# Binder design against YciL

The target is the YciL protein from Parvibaculaceae.

Target sequence: MTQTNRLWIVLGTDYPDNLEKRMAARAAHFAYWESQKDADGKAIMQMGGPVTDEAGERMIGSMFLLRLPTLAQAQALLAEDPYVTQGVFETYEIRPWKWLVGTPETI

Starting binder: NNPSKNFRVPKWATKEEKEELIEVLSKLYEAALEKVIKTGDPEALEKMIRYAAHLEIAKKDYLKSQ

Modelled complex:
Amino acid sequence: MTQTNRLWIVLGTDYPDNLEKRMAARAAHFAYWESQKDADGKAIMQMGGPVTDEAGERMIGSMFLLRLPTLAQAQALLAEDPYVTQGVFETYEIRPWKWLVGTPETI
Amino acid sequence: NNPSKNFRVPKWATKEEKEELIEVLSKLYEAALEKVIKTGDPEALEKMIRYAAHLEIAKKDYLKSQ
Repeated sequence: MTQTNRLWIVLGTDYPDNLEKRMAARAAHFAYWESQKDADGKAIMQMGGPVTDEAGERMIGSMFLLRLPTLAQAQALLAEDPYVTQGVFETYEIRPWKWLVGTPETI
Repeated sequence: NNPSKNFRVPKWATKEEKEELIEVLSKLYEAALEKVIKTGDPEALEKMIRYAAHLEIAKKDYLKSQ
């Protein structure tokens, strides 16, 4: 059977007062996900950005969307994210997700 | 290295998804081990150690859920 891509929403929550670690790992985090392509050369990371405090001024986590066929593949790639391996995220959650509104033309 | 790792198997994962996670991690571990043997690459060694730890967590979770 051909594996069909699914969407996986990720919510990462930083340790308290973690800006210094986040900034130190940020370039590696961007490079890591930029390097993650499927067999057709399409990006695995579909969208993402920091979660902020109530004022929108401090980054306290991340939310992003992965396109992969299975939980196992998403979990294995996520576990190698520099925000995970360098201890930026205190916790993270992954859930299957469907993109109904605002879907880009070429999902 | 912080022993409080955030790798966790989602509780909502099905039996089949847990089995696949073990398979995927096993293959990643083996590939990293082969690269360490061939090249001695320190980055490959770090990956091998992490995959081994994650694989142990995934196996323990699977057995606990039986």

All structures, and all verdicts on whether a change strengthens or weakens binding, come from computation rather than measurement.

## 1. Phe7Tyr + Ala13Glu + Leu21Tyr + Leu25Lys

Binder Phe7 rests on target Gln75 and Ala79, and Leu21 on target Ala72 and Gln75. Ala13 grazes target Leu71, while Leu25 has no stable partner. Swapped into the starting binder, these changes greatly impair predicted binding.

No reliable bound structure emerges. Added polarity and bulk may suit this alanine-rich surface poorly. The starting binder remains the parent sequence, the best so far and the base for further changes.

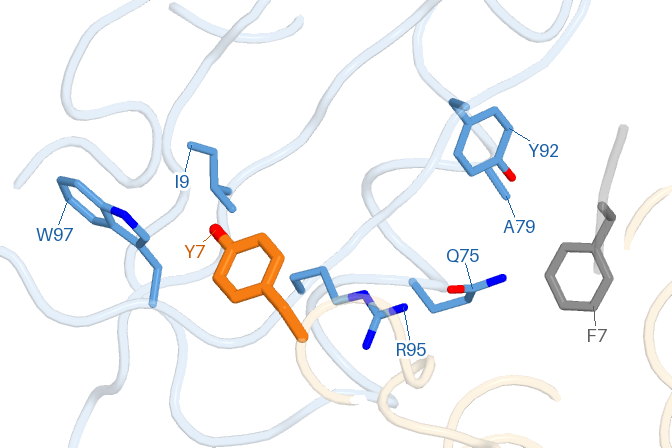
Phe7Tyr, overlaid on the earlier pose near target Gln75, Ala79 and Tyr92, with the old side chain gray, the new one orange and target residues blue. In every panel, a dashed line is a polar contact in that particular model; the discussion ignores those that don't recur across predictions.

## 2. Asn6Gly + Pro10Val + Leu33Lys + Tyr51Lys

Binder Asn6 hydrogen-bonds to the target's Phe89 backbone and lies against its Tyr92. Pro10 touches target Leu71, Tyr51 touches target Glu80, and Leu33 has no regular contact. The predicted call is enhanced binding, and this becomes the parent sequence.

Lys51 forms a salt bridge with target Glu80 and a hydrogen bond to the Ala76 backbone. Val10 reaches target Gln75 as well as Leu71. Gly6 gives up the asparagine's bond, while binder Arg8 shifts its backbone hydrogen bond from target Gln75 to Tyr92. Charge pairing and a better-seated loop may both contribute, but neither is tested alone.

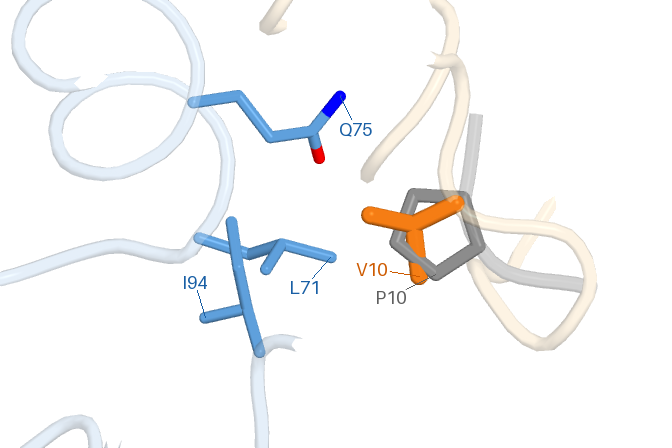
Pro10Val beside target Leu71, Gln75 and Ile94.

## 3. Glu17Tyr

Glu17, in the binder's first helix, lies against target Leu71. With tyrosine here, the binder's hold is expected to loosen sharply.

The ring touches target Leu71 and Ala72, but binder Val10 loses target Leu71 and Gln75. The larger residue probably displaces the neighbouring loop. The parent sequence stays.

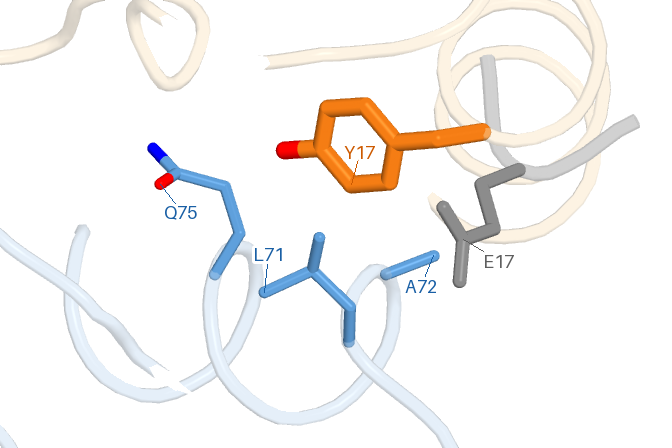
Glu17Tyr beside target Leu71, Ala72 and Gln75.

## 4. Arg8Tyr + Glu20Asp + Leu21Phe + Arg50Gln

Binder Arg8 hydrogen-bonds to target Thr91 and Tyr92, and Glu20 to target Thr70. Leu21 covers target Ala72 and Gln75, and Arg50 pairs with target Glu80. In the model, the set seems to hurt badly.

Phe21 gains target Ala76, but Tyr8 and Asp20 lose the hydrogen bonds, and neutral Gln50 cannot form a salt bridge. Binder Lys47 pairs with target Glu80 instead, apparently without making up the losses. The set is dropped.

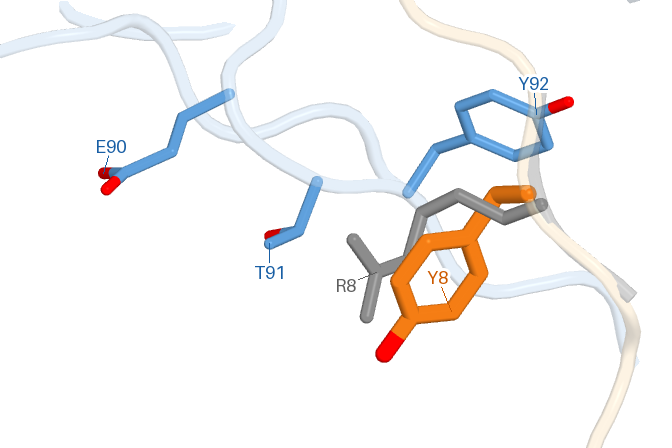
Arg8Tyr beside target Glu90, Thr91 and Tyr92.

## 5. Phe7His + Leu21Tyr + Leu28Val + Lys47Trp

Binder Phe7 sits on target Ala79, Leu21 on target Ala72 and Gln75, and Lys47 on target Glu80. Leu28 brushes target Ala76. Placed in the parent sequence, these changes severely impair computed binding and are discarded.

Tyr21 adds target Ala76, but His7 only skims the surface and Val28 falls out of reach. Trp47 still touches target Glu80, now without a complementary charge. Weaker nonpolar packing and the lost charge are both plausible causes.

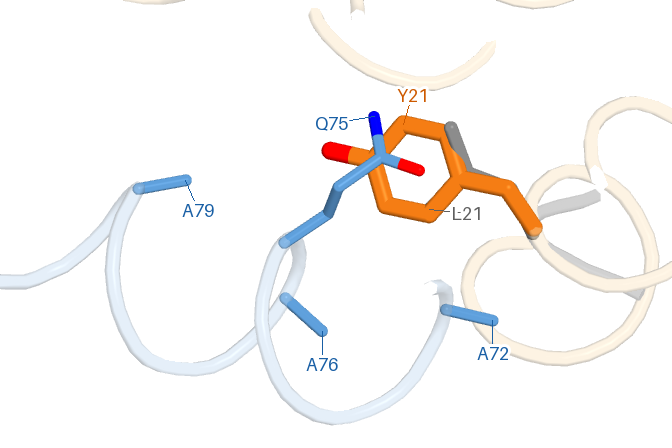
Leu21Tyr beside target Ala72, Gln75, Ala76 and Ala79.

## 6. Lys5Ala + Val9Pro + Val10Pro + Glu16Lys

Binder Lys5 touches target Gly87, close to the like-charged target Lys21. Val9 grazes target Gln75, Val10 contacts target Leu71 and Gln75, and Glu16 has no steady partner. The prediction is reduced binding, so the parent sequence stands.

Ala5 removes the repulsion and both prolines keep the valines' contacts, yet binder Arg8 leaves target Tyr92 and Glu20 loses its bond to target Thr70. Consecutive prolines may stiffen the loop in a less suitable shape.

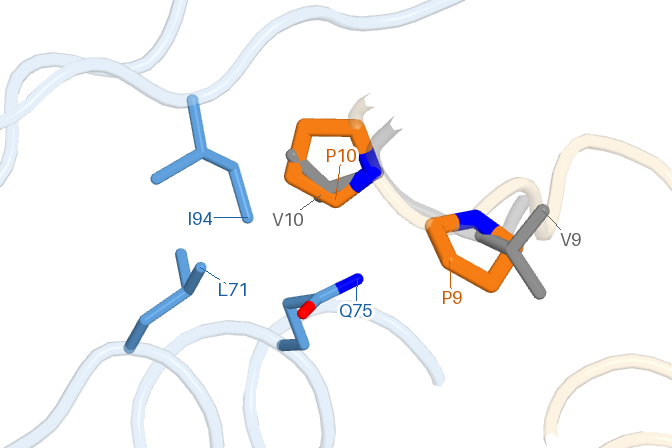
Val9Pro + Val10Pro beside target Leu71, Gln75 and Ile94.

## 7. Arg8Trp

Arg8, in the binder's loop, hydrogen-bonds to target Thr91 and, through its own backbone, to target Tyr92. With tryptophan present, the modelled hold loosens greatly.

Trp8 lies against both residues but makes neither bond, although binder Gly6 picks up one to target Tyr92. This strand seems to reward hydrogen bonding at position 8 more than aromatic bulk. Arginine stays.

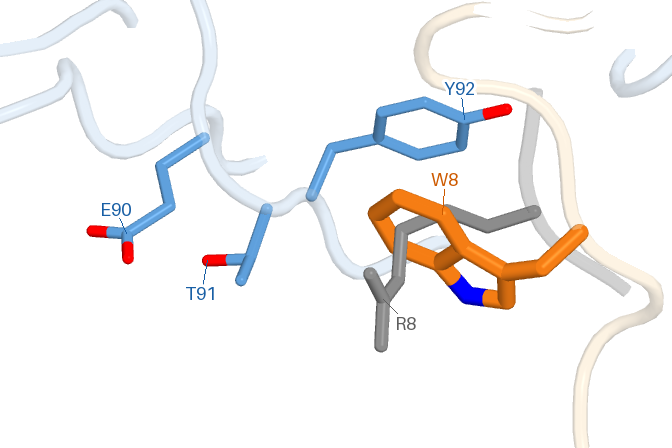
Arg8Trp beside target Glu90, Thr91 and Tyr92.

## 8. Val24Ala + Arg50Lys + Lys51Arg + His54Tyr

Binder Val24 touches target Ala72, Arg50 and Lys51 both pair with target Glu80, and His54 rests on target Ala79. The combination seems to hurt predicted binding and is not kept.

Tyr54 gains a hydrogen bond to the target's Ala79 backbone, and Arg51 keeps its salt bridge. However, Lys50 loses its bridge and Ala24 no longer reaches target Ala72. Preserving charge may not be enough when side-chain geometry changes.

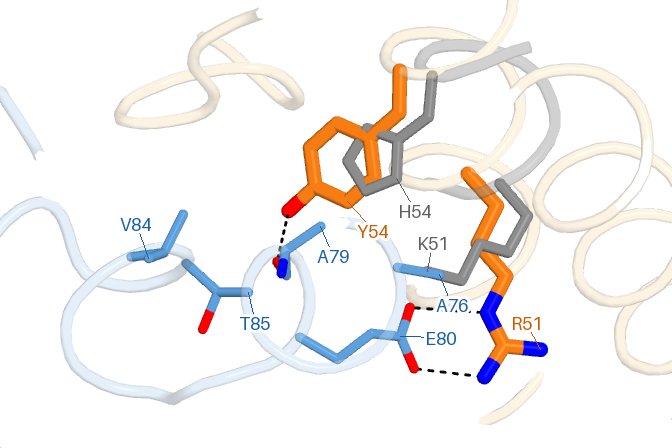
Lys51Arg + His54Tyr beside target Ala76, Ala79 and Glu80.

## 9. His54Ile

His54, in the binder's second helix, packs against target Ala79. Swapped into the parent sequence, isoleucine boosts predicted binding and is carried forward.

Ile54 only brushes target Ala79 and Glu80, so the benefit is probably indirect. Binder Arg50 gains a hydrogen bond to the target's Ala79 backbone, and Val10 and Trp12 gain packing on target Ile94, although Lys51 loses its bond to target Ala76. Removing the ring may let the binder settle better.

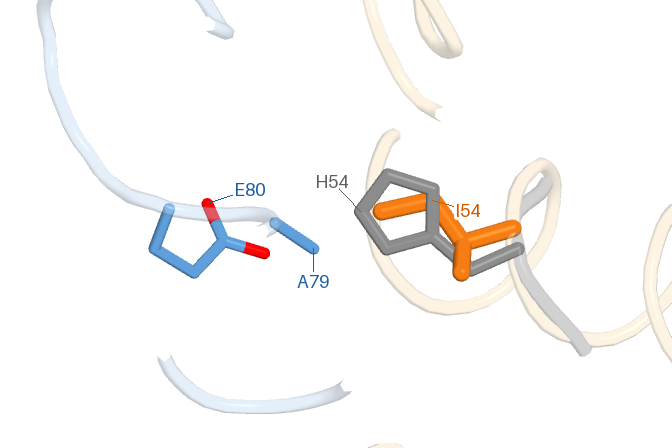
His54Ile beside target Ala79 and Glu80.

## 10. Glu20Arg + Leu25Tyr + Arg50His + Lys51Arg

Binder Glu20 and Leu25 lie on target Ala72 and Ala76, respectively. Arg50 and Lys51 share target Glu80. The computed call is greatly reduced binding.

The model finds no dependable pose, leaving the cause open. Histidine is shorter than arginine and mostly neutral, so it may fail to hold target Glu80. The parent sequence is retained.

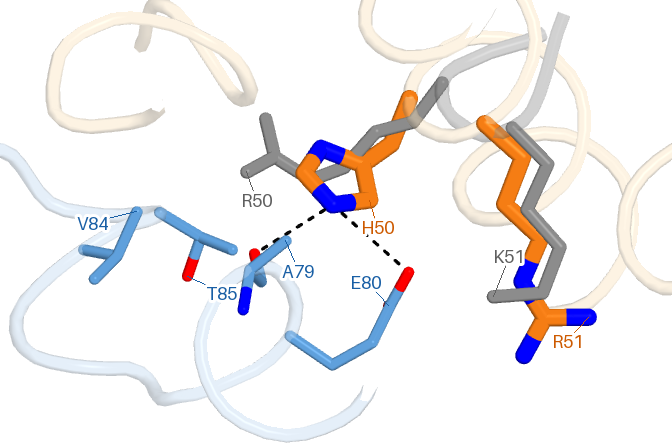
Arg50His + Lys51Arg beside target Ala79, Glu80 and Thr85.

## 11. Ile54Phe

Binder Ile54 lightly touches target Ala79 and Glu80. With phenylalanine in its place, the hold is predicted to loosen considerably.

Phe54 packs more fully on both, but binder Arg50 loses target Thr85 and its bond to the Ala79 backbone. That bond appears with isoleucine but not histidine, tyrosine or phenylalanine, suggesting that rings here obstruct it. Isoleucine stays.

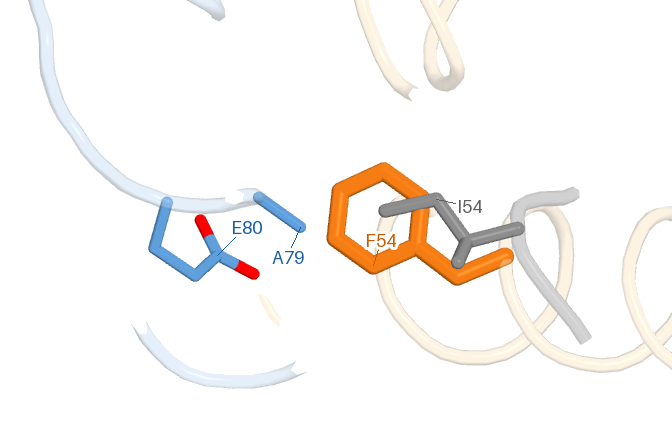
Ile54Phe beside target Ala79 and Glu80.

## 12. Val9Trp

Val9, in the binder's loop, just reaches target Gln75. This change seems to hurt modelled binding badly and is dropped.

Trp9 makes the same faint contact, so the contacts do not explain the result.

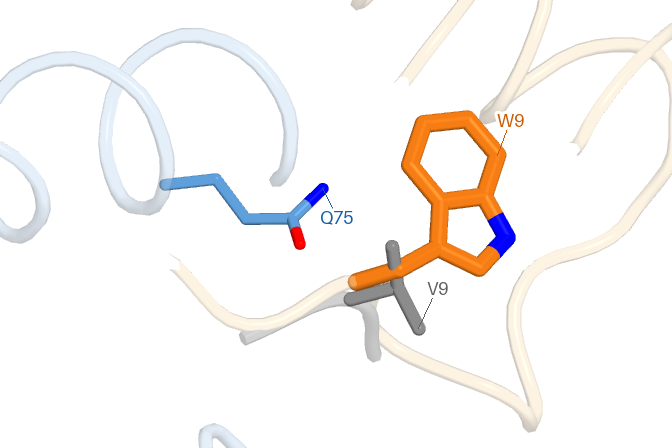
Val9Trp beside target Gln75.

## 13. Lys5Pro + Phe7Tyr + Arg8Ala + Leu25Met

Binder Lys5 skims target Val84 through Gly87. Phe7 sits on target Ala79, Arg8 bonds to target Glu90 and Tyr92, and Leu25 covers target Ala76. Introduced together, the changes strongly impair predicted binding.

The pose shifts. Binder Gly6, Ala8 and Val9 form new backbone hydrogen bonds, but Val10 loses target Gln75 and Ile94, and Glu17 loses target Leu71. Tyr7 and Met25 make only light contact. The new bonds apparently cannot replace the packing, and the parent sequence stands.

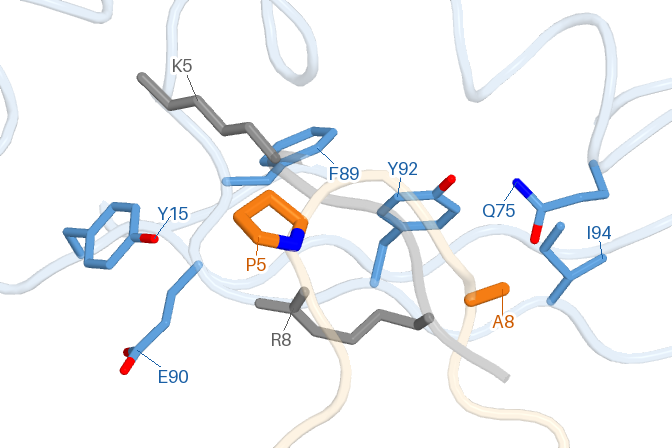
Lys5Pro + Arg8Ala near target Tyr15, Gln75, Glu90 and Tyr92, with the old binder overlaid on the new pose.

## 14. Lys5Pro + Arg8Lys + Trp12Tyr + Ala13Pro

Binder Lys5 and Ala13 touch the target lightly, while Arg8 bonds to its Glu90 and Tyr92. Trp12 covers target Leu71, Ile94, Arg95 and Pro96 and hydrogen-bonds to the Ile94 backbone. The forecast is much weaker binding.

No trustworthy complex is obtained. Altering two anchors while adding two prolines may be more than the loop tolerates. The set is discarded.

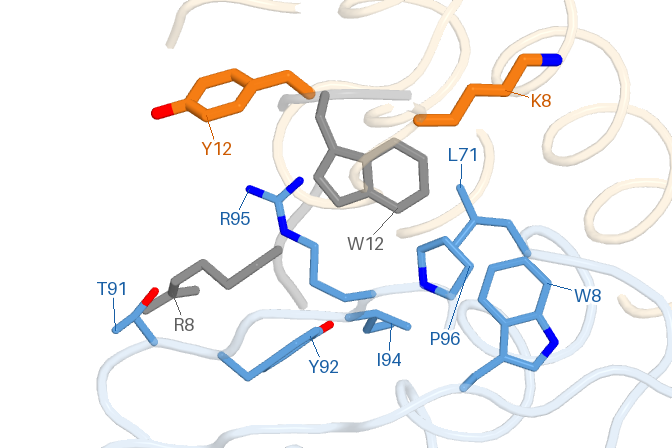
Arg8Lys + Trp12Tyr, overlaid on the earlier pose near target Leu71, Tyr92, Ile94 and Pro96.

## 15. Ala13Met + Glu17Trp + Leu28Trp + Arg50Thr

Binder Ala13 and Glu17 border target Leu71, Leu28 grazes target Ala76, and Arg50 engages target Ala79, Glu80 and Thr85. With these changes present, the expected hold loosens drastically.

The binder's placement is uncertain. Thr50 cannot form a salt bridge, and Trp17 may disturb the loop as tyrosine appears to. The parent sequence is unchanged.

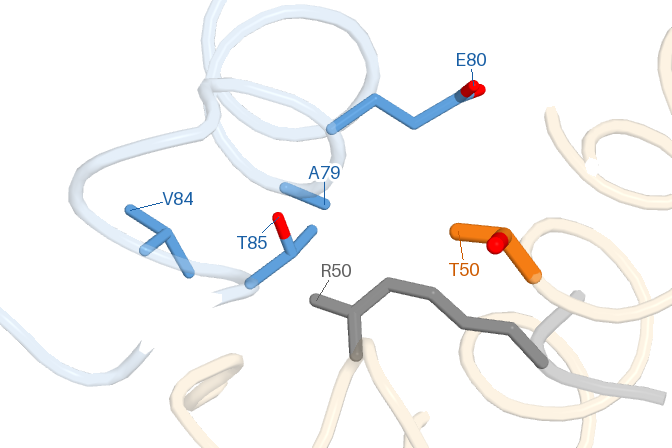
Arg50Thr beside target Ala79, Glu80 and Thr85.

## 16. Trp12Phe

Binder Trp12 spans target Leu71, Ile94, Arg95 and Pro96, with a hydrogen bond to the Ile94 backbone. The change seems to hurt computed binding.

Phe12 keeps the other packing but loses target Pro96 and the hydrogen bond. Its smaller ring lacks the indole NH, which probably explains the decline. Tryptophan stays.

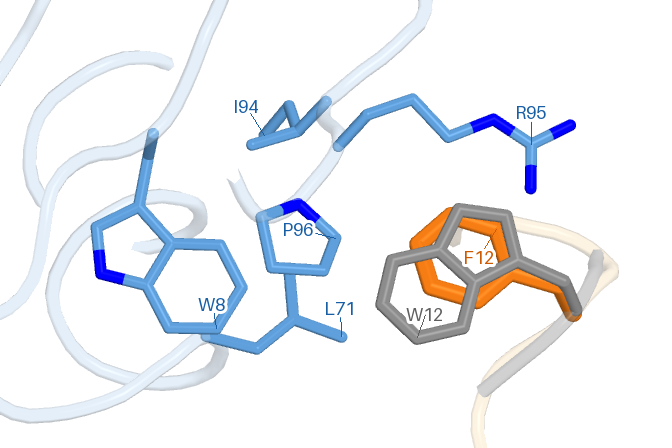
Trp12Phe beside target Leu71, Ile94, Arg95 and Pro96.

## What the target favors

The best design comes from step 9 and carries Asn6Gly + Pro10Val + Leu33Lys + Tyr51Lys + His54Ile. It is predicted to bind far better than the starting binder, with a confidently modelled interface.

Final binder: NNPSKGFRVVKWATKEEKEELIEVLSKLYEAAKEKVIKTGDPEALEKMIRKAAILEIAKKDYLKSQ

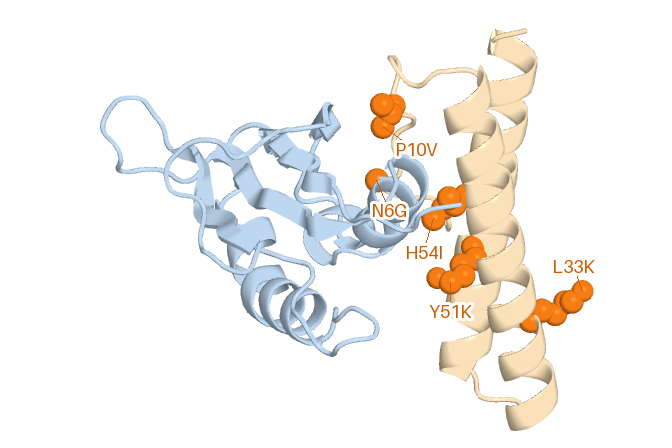
The final complex, with the target pale blue, the binder pale orange and side chains that differ from the start as orange spheres.

In the binder's loop, the predictions favor Arg8 hydrogen-bonding to target Glu90 and Tyr92, Val10 packing on target Leu71, Gln75 and Ile94, and Trp12 supplying both a broad ring and a hydrogen-bond donor at target Ile94 through Pro96.

Nonpolar binder Phe7, Leu21, Val24 and Leu25, together with Glu20, cover the target's Ala72, Ala76 and Ala79, though none is tested alone. Target Glu80 appears to favor positive partners, here binder Arg50 and Lys51, with a compact aliphatic residue nearby at 54.

The predictions argue against aromatic replacements at binder positions 8, 9, 17 and 54, and against shrinking Trp12. Less certainly, they disfavor more loop prolines or replacing Arg50. Extra contact at one position is a poor trade when it unseats these anchors.